# Fitting an antibody to an AlpA family regulator

The target, an AlpA family transcriptional regulator from Leptospira, posed a mixed chemical problem. Its site combined arginines and lysines with tryptophan rings and an exposed loop, so a binder had to accommodate charge, nonpolar surface and backbone polar groups together. All structures and outcomes here were computed, not measured.

Target sequence: MNALATKTSKIKLSSHIRKLFYSPKEFGRILGKSEKTILRWDERGDFPFPRYDFGERSSGWLISDVEKWLNSRASKKDKT

Starting antibody Fv: VH: EVQLVESGGGLVQPGGSLRLSCAASGFTFPGINIHWVRQAPGKGLEWVAKINPGLGKTYYADSVKGRFTISADTSKNTAYLQMNSLRAEDTAVYYCSRPGLVETITALAYWGQGTLVTVSS VL: DIQMTQSPSSLSASVGDRVTITCRASQDIDDELAWYQQKPGKAPKLLIYSADSLESGVPSRFSGSRSGTDFTLTISSLQPEDFATYYCQQSYDNGLWTFGQGTKVEIK

Here is the predicted structure of the unmutated complex.
Amino acid sequence: MNALATKTSKIKLSSHIRKLFYSPKEFGRILGKSEKTILRWDERGDFPFPRYDFGERSSGWLISDVEKWLNSRASKKDKT
Amino acid sequence: EVQLVESGGGLVQPGGSLRLSCAASGFTFPGINIHWVRQAPGKGLEWVAKINPGLGKTYYADSVKGRFTISADTSKNTAYLQMNSLRAEDTAVYYCSRPGLVETITALAYWGQGTLVTVSS
Amino acid sequence: DIQMTQSPSSLSASVGDRVTITCRASQDIDDELAWYQQKPGKAPKLLIYSADSLESGVPSRFSGSRSGTDFTLTISSLQPEDFATYYCQQSYDNGLWTFGQGTKVEIK
Repeated sequence: MNALATKTSKIKLSSHIRKLFYSPKEFGRILGKSEKTILRWDERGDFPFPRYDFGERSSGWLISDVEKWLNSRASKKDKT
Repeated sequence: EVQLVESGGGLVQPGGSLRLSCAASGFTFPGINIHWVRQAPGKGLEWVAKINPGLGKTYYADSVKGRFTISADTSKNTAYLQMNSLRAEDTAVYYCSRPGLVETITALAYWGQGTLVTVSS
Repeated sequence: DIQMTQSPSSLSASVGDRVTITCRASQDIDDELAWYQQKPGKAPKLLIYSADSLESGVPSRFSGSRSGTDFTLTISSLQPEDFATYYCQQSYDNGLWTFGQGTKVEIK
């Protein structure tokens, strides 16, 4: 069962644009954290990129912002 | 190599003002939050303030709200703590600090050496 | 505000001893707790993040654990260089991070 597919119906006019974003659940999967944890971290200002609100209960982060952030960590050497 | 260097500490009378600087190298704003943490002589650590330079969001401990202002200048890769209406209880070593990246985003992985502020008549 | 109650305030132990320091949060903070070591005249150094994850470069004799709102730092075999003050810190609270009062570990 793919819960992400059911959320896209609310933002039908922006379905193409919607594919450019990670949902809180998707971003949580990337970081190994719950959706609630990701939203809490965002609210306290931990991420250096904005969250976009698509309507009630629907929001996300640009995939390009998240990947750039993750890649900046990956391009740095380990803490050694 | 990540480095944080504090400056601007000194002796000041109660009611006075000081501006502390935290010069950062080995990383650039706005990619990470900057925190100030202080430690009064012989006492424990007290979190003071943080700034998200990318989004301009600031947060303060209740003990300093209205008196201290944290800011960042991304062109100089430097954060500041403007301290006004200083009190004797503000006497402390002030550390600049930042979180780690992804895994350590919820902890302060890098610390400066600190700068001493003494508030005394 | 989330209160972090750390105990004991100080302890004395011999080289080789197992040392345990505890920190209790006044409410649920998930695993968002870090442990720091501070030696006299020096800045704090991160030891443990996310309650039980060891920071890079920290000796494996240090470990962290969690049971509900109770968090524990353990040094399995105390070394002379472990003389320091240890602090816990929560990052769960929106915009307000707090530290425990500290535990001074003295080597006999």

Binder residues are marked HC (heavy chain) or LC (light chain), and unmarked residues belong to the target. Numbering is sequential along each chain. Each step modified the parent, the best design up to that point.

## Step 1. LC Asp31Glu + LC Ser56Glu

This pair was predicted to be neutral for binding. In CDR-L1, LC Glu31 kept the salt bridge to Lys33 despite its extra methylene. LC position 56 made no lasting contact as either residue.

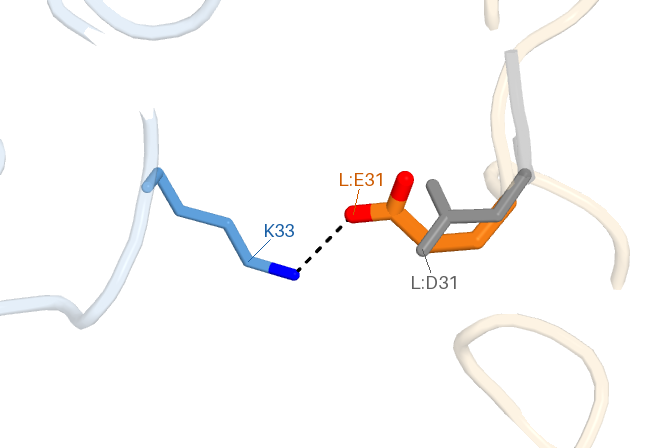
LC Asp31Glu near Lys33, with the old side chain gray, the new one orange and the target blue. Only one of the repeated predictions is pictured each time, with dashes for its possible hydrogen bonds; the text goes by what most predictions agree on, which may be fewer bonds.

## Step 2. LC Glu32Ala + LC Asn94Gln

The modelled interaction lost much of the parent's strength. LC Glu32 had formed salt bridges with Arg40 and Arg44 and hydrogen-bonded to Trp41, while LC Asn94 had bonded to the Arg44 backbone. Losing the carboxylate was a plausible cause, but the variant could not be placed reliably and neither substitution was tested alone.

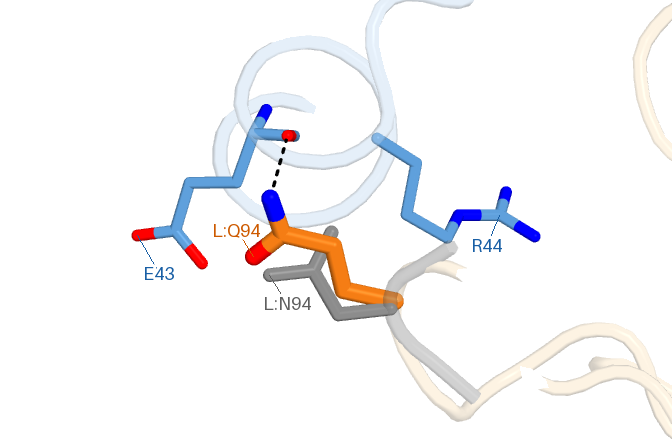
LC Asn94Gln near target Glu43 and Arg44.

## Step 3. HC Val102Ile + HC Ile105Tyr + LC Glu32Gln

Affinity was estimated to be lower than the parent's. In CDR-H3, HC Val102 had rested against Trp69 and Arg73, and HC Ile105 against Trp41, Asp46, Phe47 and Trp69. Larger residues may have crowded this patch, and LC Gln32 lacked the charge that had paired with the arginines. Without a dependable pose, these explanations remained tentative.

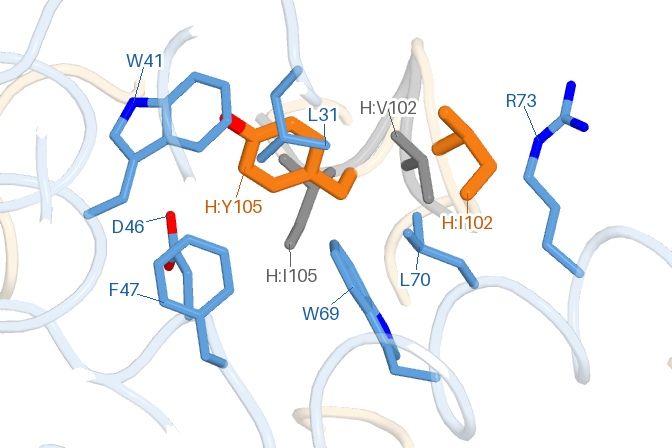
HC Val102Ile + HC Ile105Tyr laid onto the parent's pose, near target Trp41, Phe47, Trp69 and Arg73.

## Step 4. HC Glu103Arg + HC Tyr110Trp

With these substitutions installed, the antibody was expected to be an equivalent binder. Charge reversal at HC position 103 removed a salt bridge to Arg73. HC Trp110 hydrogen-bonded to Asp78, whereas the tyrosine had only grazed Lys79, so the gain may have offset the loss.

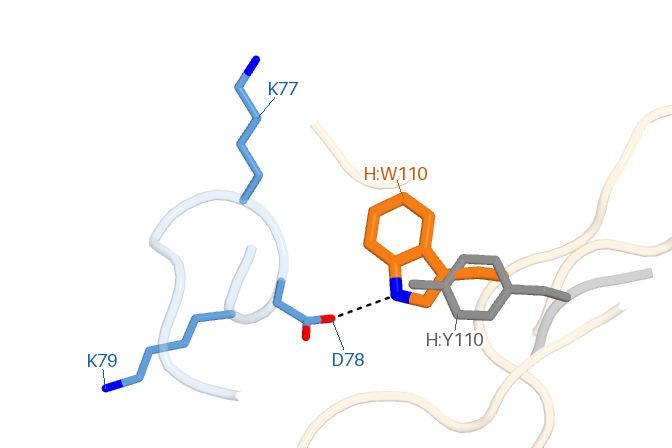
HC Tyr110Trp near target Lys77, Asp78 and Lys79.

## Step 5. HC Gly31Tyr + HC Ile105Leu

Predicted affinity improved, and the variant became the parent. In CDR-H1, HC Gly31 had scarcely reached Pro48, but the tyrosine lay against Trp69 and Ser72. HC Leu105 kept only Trp41 among the isoleucine's partners. The surface covered by the new ring was a likely benefit, although the two contributions were not separated.

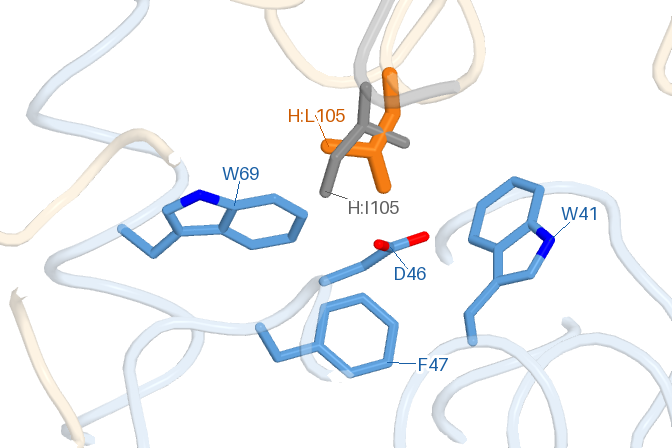
HC Ile105Leu among target Trp41, Asp46, Phe47 and Trp69.

## Step 6. HC Gly54Ala + HC Leu101Asp

Computed target engagement improved over the parent, and both substitutions were carried forward. The methyl group of HC Ala54 turned a glancing contact with Pro48 into packing. HC Leu101 had leaned on Lys77, whereas the aspartate lightly touched Arg73 and Lys76. An acid may have suited these basic surroundings even without a salt bridge.

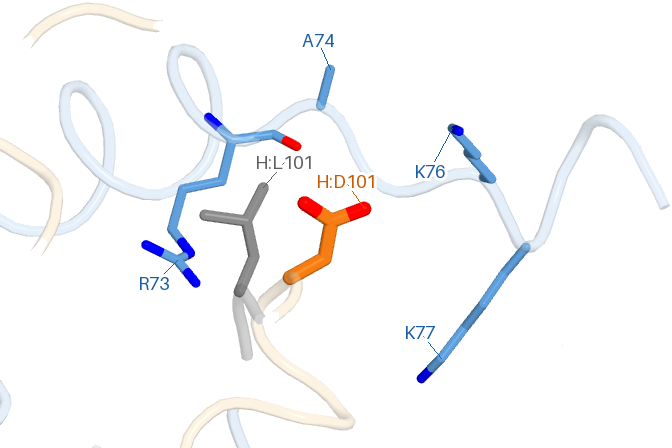
HC Leu101Asp near target Arg73, Lys76 and Lys77.

## Step 7. HC Tyr31Val + HC Ile32Asp + LC Asp93Gln

This set was neutral for predicted binding, so the parent stayed. HC Val31 gave up the tyrosine's hydrogen bond to Lys68 and most of its packing with Pro48, Trp69 and Ser72. HC Asp32 gained a salt bridge to Arg73, perhaps compensating. LC Gln93 lost only a marginal contact with Arg44.

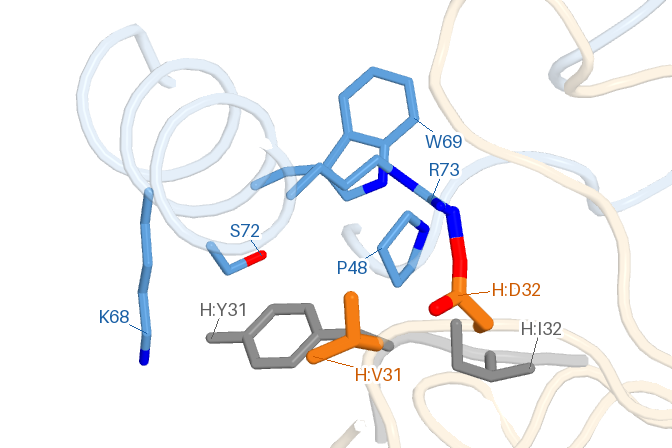
HC Tyr31Val + HC Ile32Asp near target Pro48, Lys68, Trp69, Ser72 and Arg73.

## Step 8. HC Asn52Leu + LC Glu32Phe

The modelled interaction was far weaker than the parent's. The amide of HC Asn52 had hydrogen-bonded to the backbone of Gly45 and Phe47, which a leucine side chain cannot do. Nor could LC Phe32 form salt bridges with Arg40 and Arg44. No trustworthy pose emerged, so the loss of polar pairing was only an inferred cause.

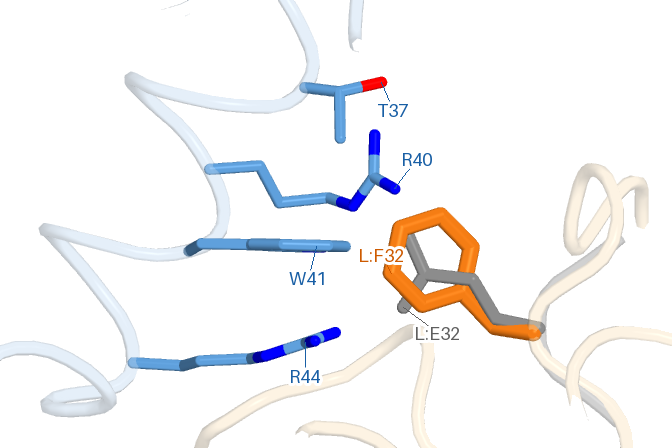
LC Glu32Phe laid onto the parent's pose, near target Thr37, Arg40, Trp41 and Arg44.

## Step 9. HC Ile32Phe + HC Val102Thr + LC Ser91Asn

Estimated affinity was higher, and this variant became the parent. HC Phe32 packed against Arg73, which the isoleucine had merely brushed, and aromatic rings often pair well with arginine. HC Thr102 made looser contacts than the valine had with Trp69 and Arg73, while LC Asn91 preserved a backbone hydrogen bond to Arg44. The gain could not be assigned to one substitution.

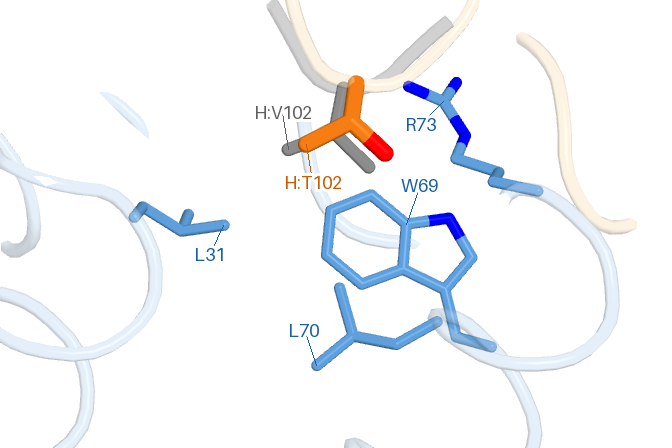
HC Val102Thr near target Leu31, Trp69, Leu70 and Arg73.

## Step 10. HC Ile34Met + LC Trp97Tyr

With this pair in place, the antibody was predicted to bind about as well as the parent, which was retained. Neither position engaged the target steadily before or after substitution.

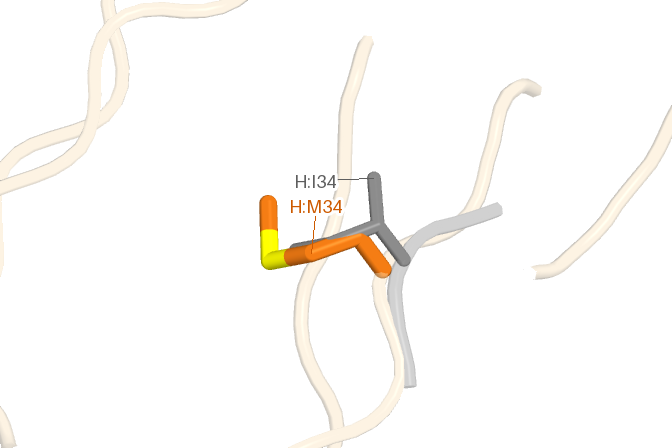
HC Ile34Met, with no target residue close enough to draw.

## Step 11. HC Ala54Gly + LC Glu32Asp

Computed affinity was maintained, and the parent stayed. LC Asp32 kept the salt bridges to Arg40 and Arg44 but lost the Trp41 contacts, suggesting that charge mattered more than reach. HC Gly54 loosened the contact with Pro48, so the alanine's methyl appeared dispensable in this combination.

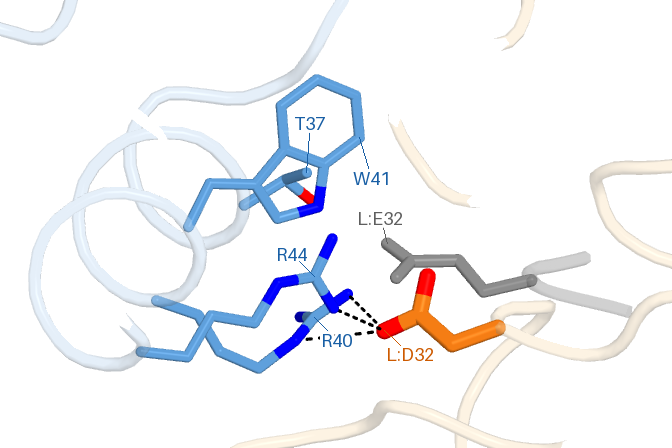
LC Glu32Asp near target Thr37, Arg40, Trp41 and Arg44.

## Step 12. LC Glu32Tyr + LC Asn91Asp

Predicted engagement was greatly reduced relative to the parent. LC Tyr32 packed against Thr37, Arg40 and Trp41 and hydrogen-bonded to Thr37 and Arg40, but the salt bridges were gone. LC Asp91 simply kept the backbone bond to Arg44. Apparently, neither the ring nor a nearby acid replaced the original carboxylate.

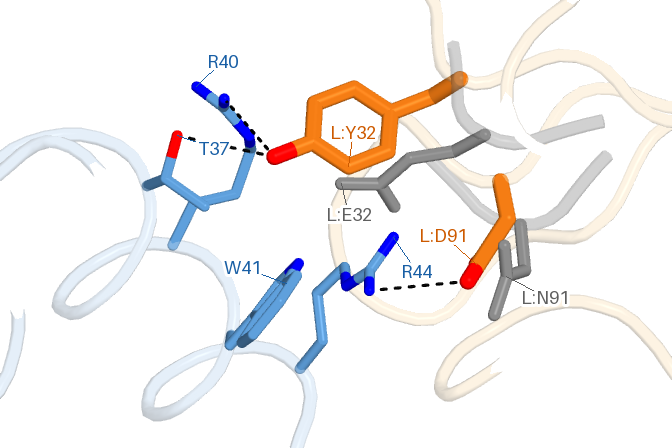
LC Glu32Tyr + LC Asn91Asp near target Thr37, Arg40, Trp41 and Arg44.

## Step 13. HC Tyr59Phe + HC Tyr110Ser

These substitutions were predicted to be neutral and were not kept. HC Phe59 still lay against Arg44 and Gly45 but no longer hydrogen-bonded to their backbone, suggesting that the hydroxyl added little. HC Ser110 gave up only a faint contact with Lys79.

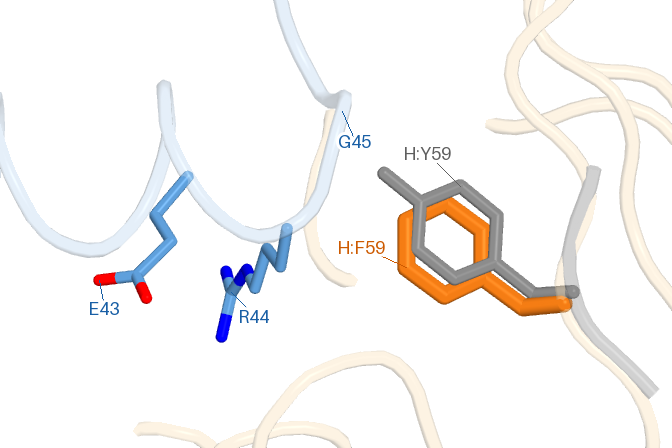
HC Tyr59Phe near target Glu43, Arg44 and Gly45.

## Step 14. HC Leu55His + HC Thr106Ile + LC Gly95Ser

The modelled interaction weakened sharply against the parent. The pose shifted, and HC His55 traded packing with Pro48 and Phe49 for contact with Gly45, including a bond to its backbone. HC Ile106 reached Asp46 as well as Trp41, while LC Ser95 lost a slight touch on Arg44. HC Lys50 gained a salt bridge to Asp46 but lay close to Arg44, a possible source of repulsion.

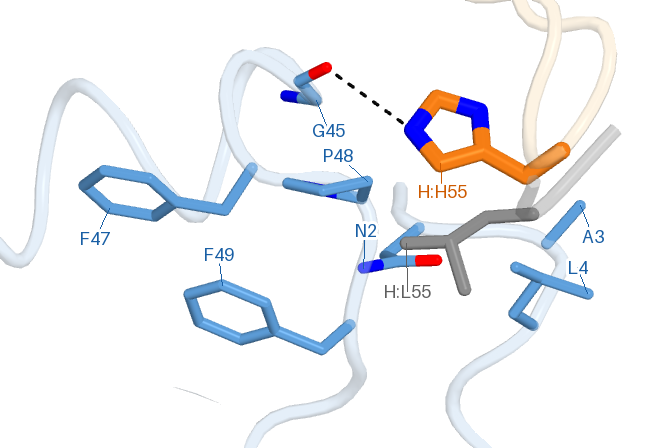
HC Leu55His near target Gly45, Phe47, Pro48 and Phe49.

## Step 15. HC Thr106Val + LC Tyr92Gln

Affinity was estimated to be far below the parent's. LC Gln92 still touched Arg40 but lost the backbone hydrogen bonds to Arg40 and Arg44. Like isoleucine before it, HC Val106 put a nonpolar group against charged Asp46, and HC Lys50 again approached Arg44. Either substitution could have been costly.

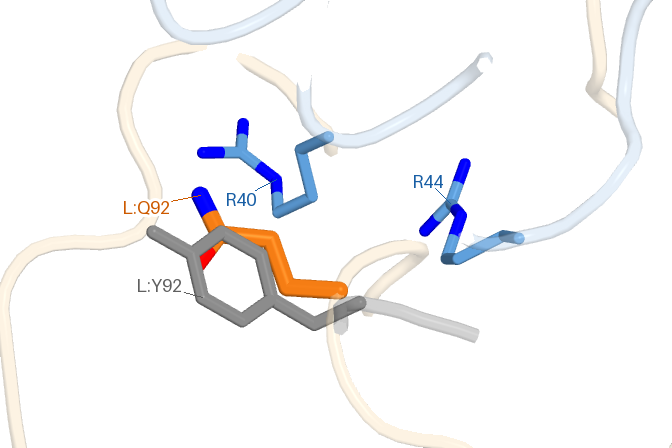
LC Tyr92Gln near target Arg40 and Arg44.

## Step 16. HC Phe32Pro + HC Leu55Ile + LC Tyr92Gly

With these changes, the antibody was expected to be an inferior binder. HC Pro32 lost contact with Arg73, and LC Gly92 lost the tyrosine's Arg40 packing and backbone bonds. HC Ile55 kept Phe49 but exchanged Pro48 for Pro50. Removing the rings beside the arginines was a plausible explanation.

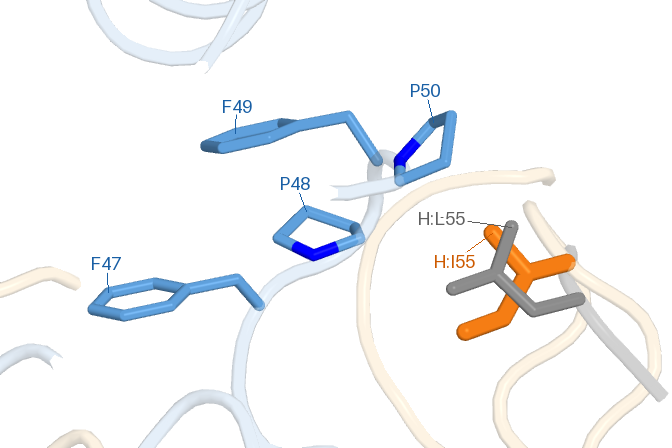
HC Leu55Ile near target Phe47, Pro48, Phe49 and Pro50.

## The resulting design

The best design came from step 9 and carried HC Gly31Tyr + HC Ile32Phe + HC Gly54Ala + HC Leu101Asp + HC Val102Thr + HC Ile105Leu + LC Ser91Asn. It was predicted to bind far better than the start, with moderate confidence in its modelled interface.

Final sequence: VH: EVQLVESGGGLVQPGGSLRLSCAASGFTFPYFNIHWVRQAPGKGLEWVAKINPALGKTYYADSVKGRFTISADTSKNTAYLQMNSLRAEDTAVYYCSRPGDTETLTALAYWGQGTLVTVSS VL: DIQMTQSPSSLSASVGDRVTITCRASQDIDDELAWYQQKPGKAPKLLIYSADSLESGVPSRFSGSRSGTDFTLTISSLQPEDFATYYCQQNYDNGLWTFGQGTKVEIK

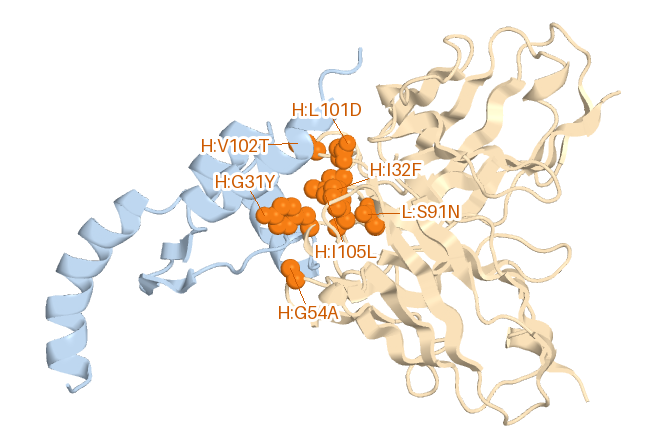
The final complex, with the target pale blue, the binder pale orange and side chains that differ from the start as orange spheres.

## What the target favored

Because substitutions came in groups, preferences at single positions remained inferences. The predictions most consistently favored an acid, Glu or Asp, at LC 32 facing Arg40 and Arg44. They also favored aromatic rings at HC 31 against Trp69, HC 32 against Arg73 and LC 92 against Arg40, with leucine at HC 105 against Trp41 and Trp69. Along the target loop, the best design used HC Asn33 and HC Asn52 to bond to the backbone, HC Ala54 and HC Leu55 for nonpolar packing, and a ring at HC 59.

Changes to avoid, each found in variants predicted to bind less well, were an uncharged residue at LC 32, loss of the ring at LC 92 and a nonpolar replacement for HC Thr106 beside Asp46.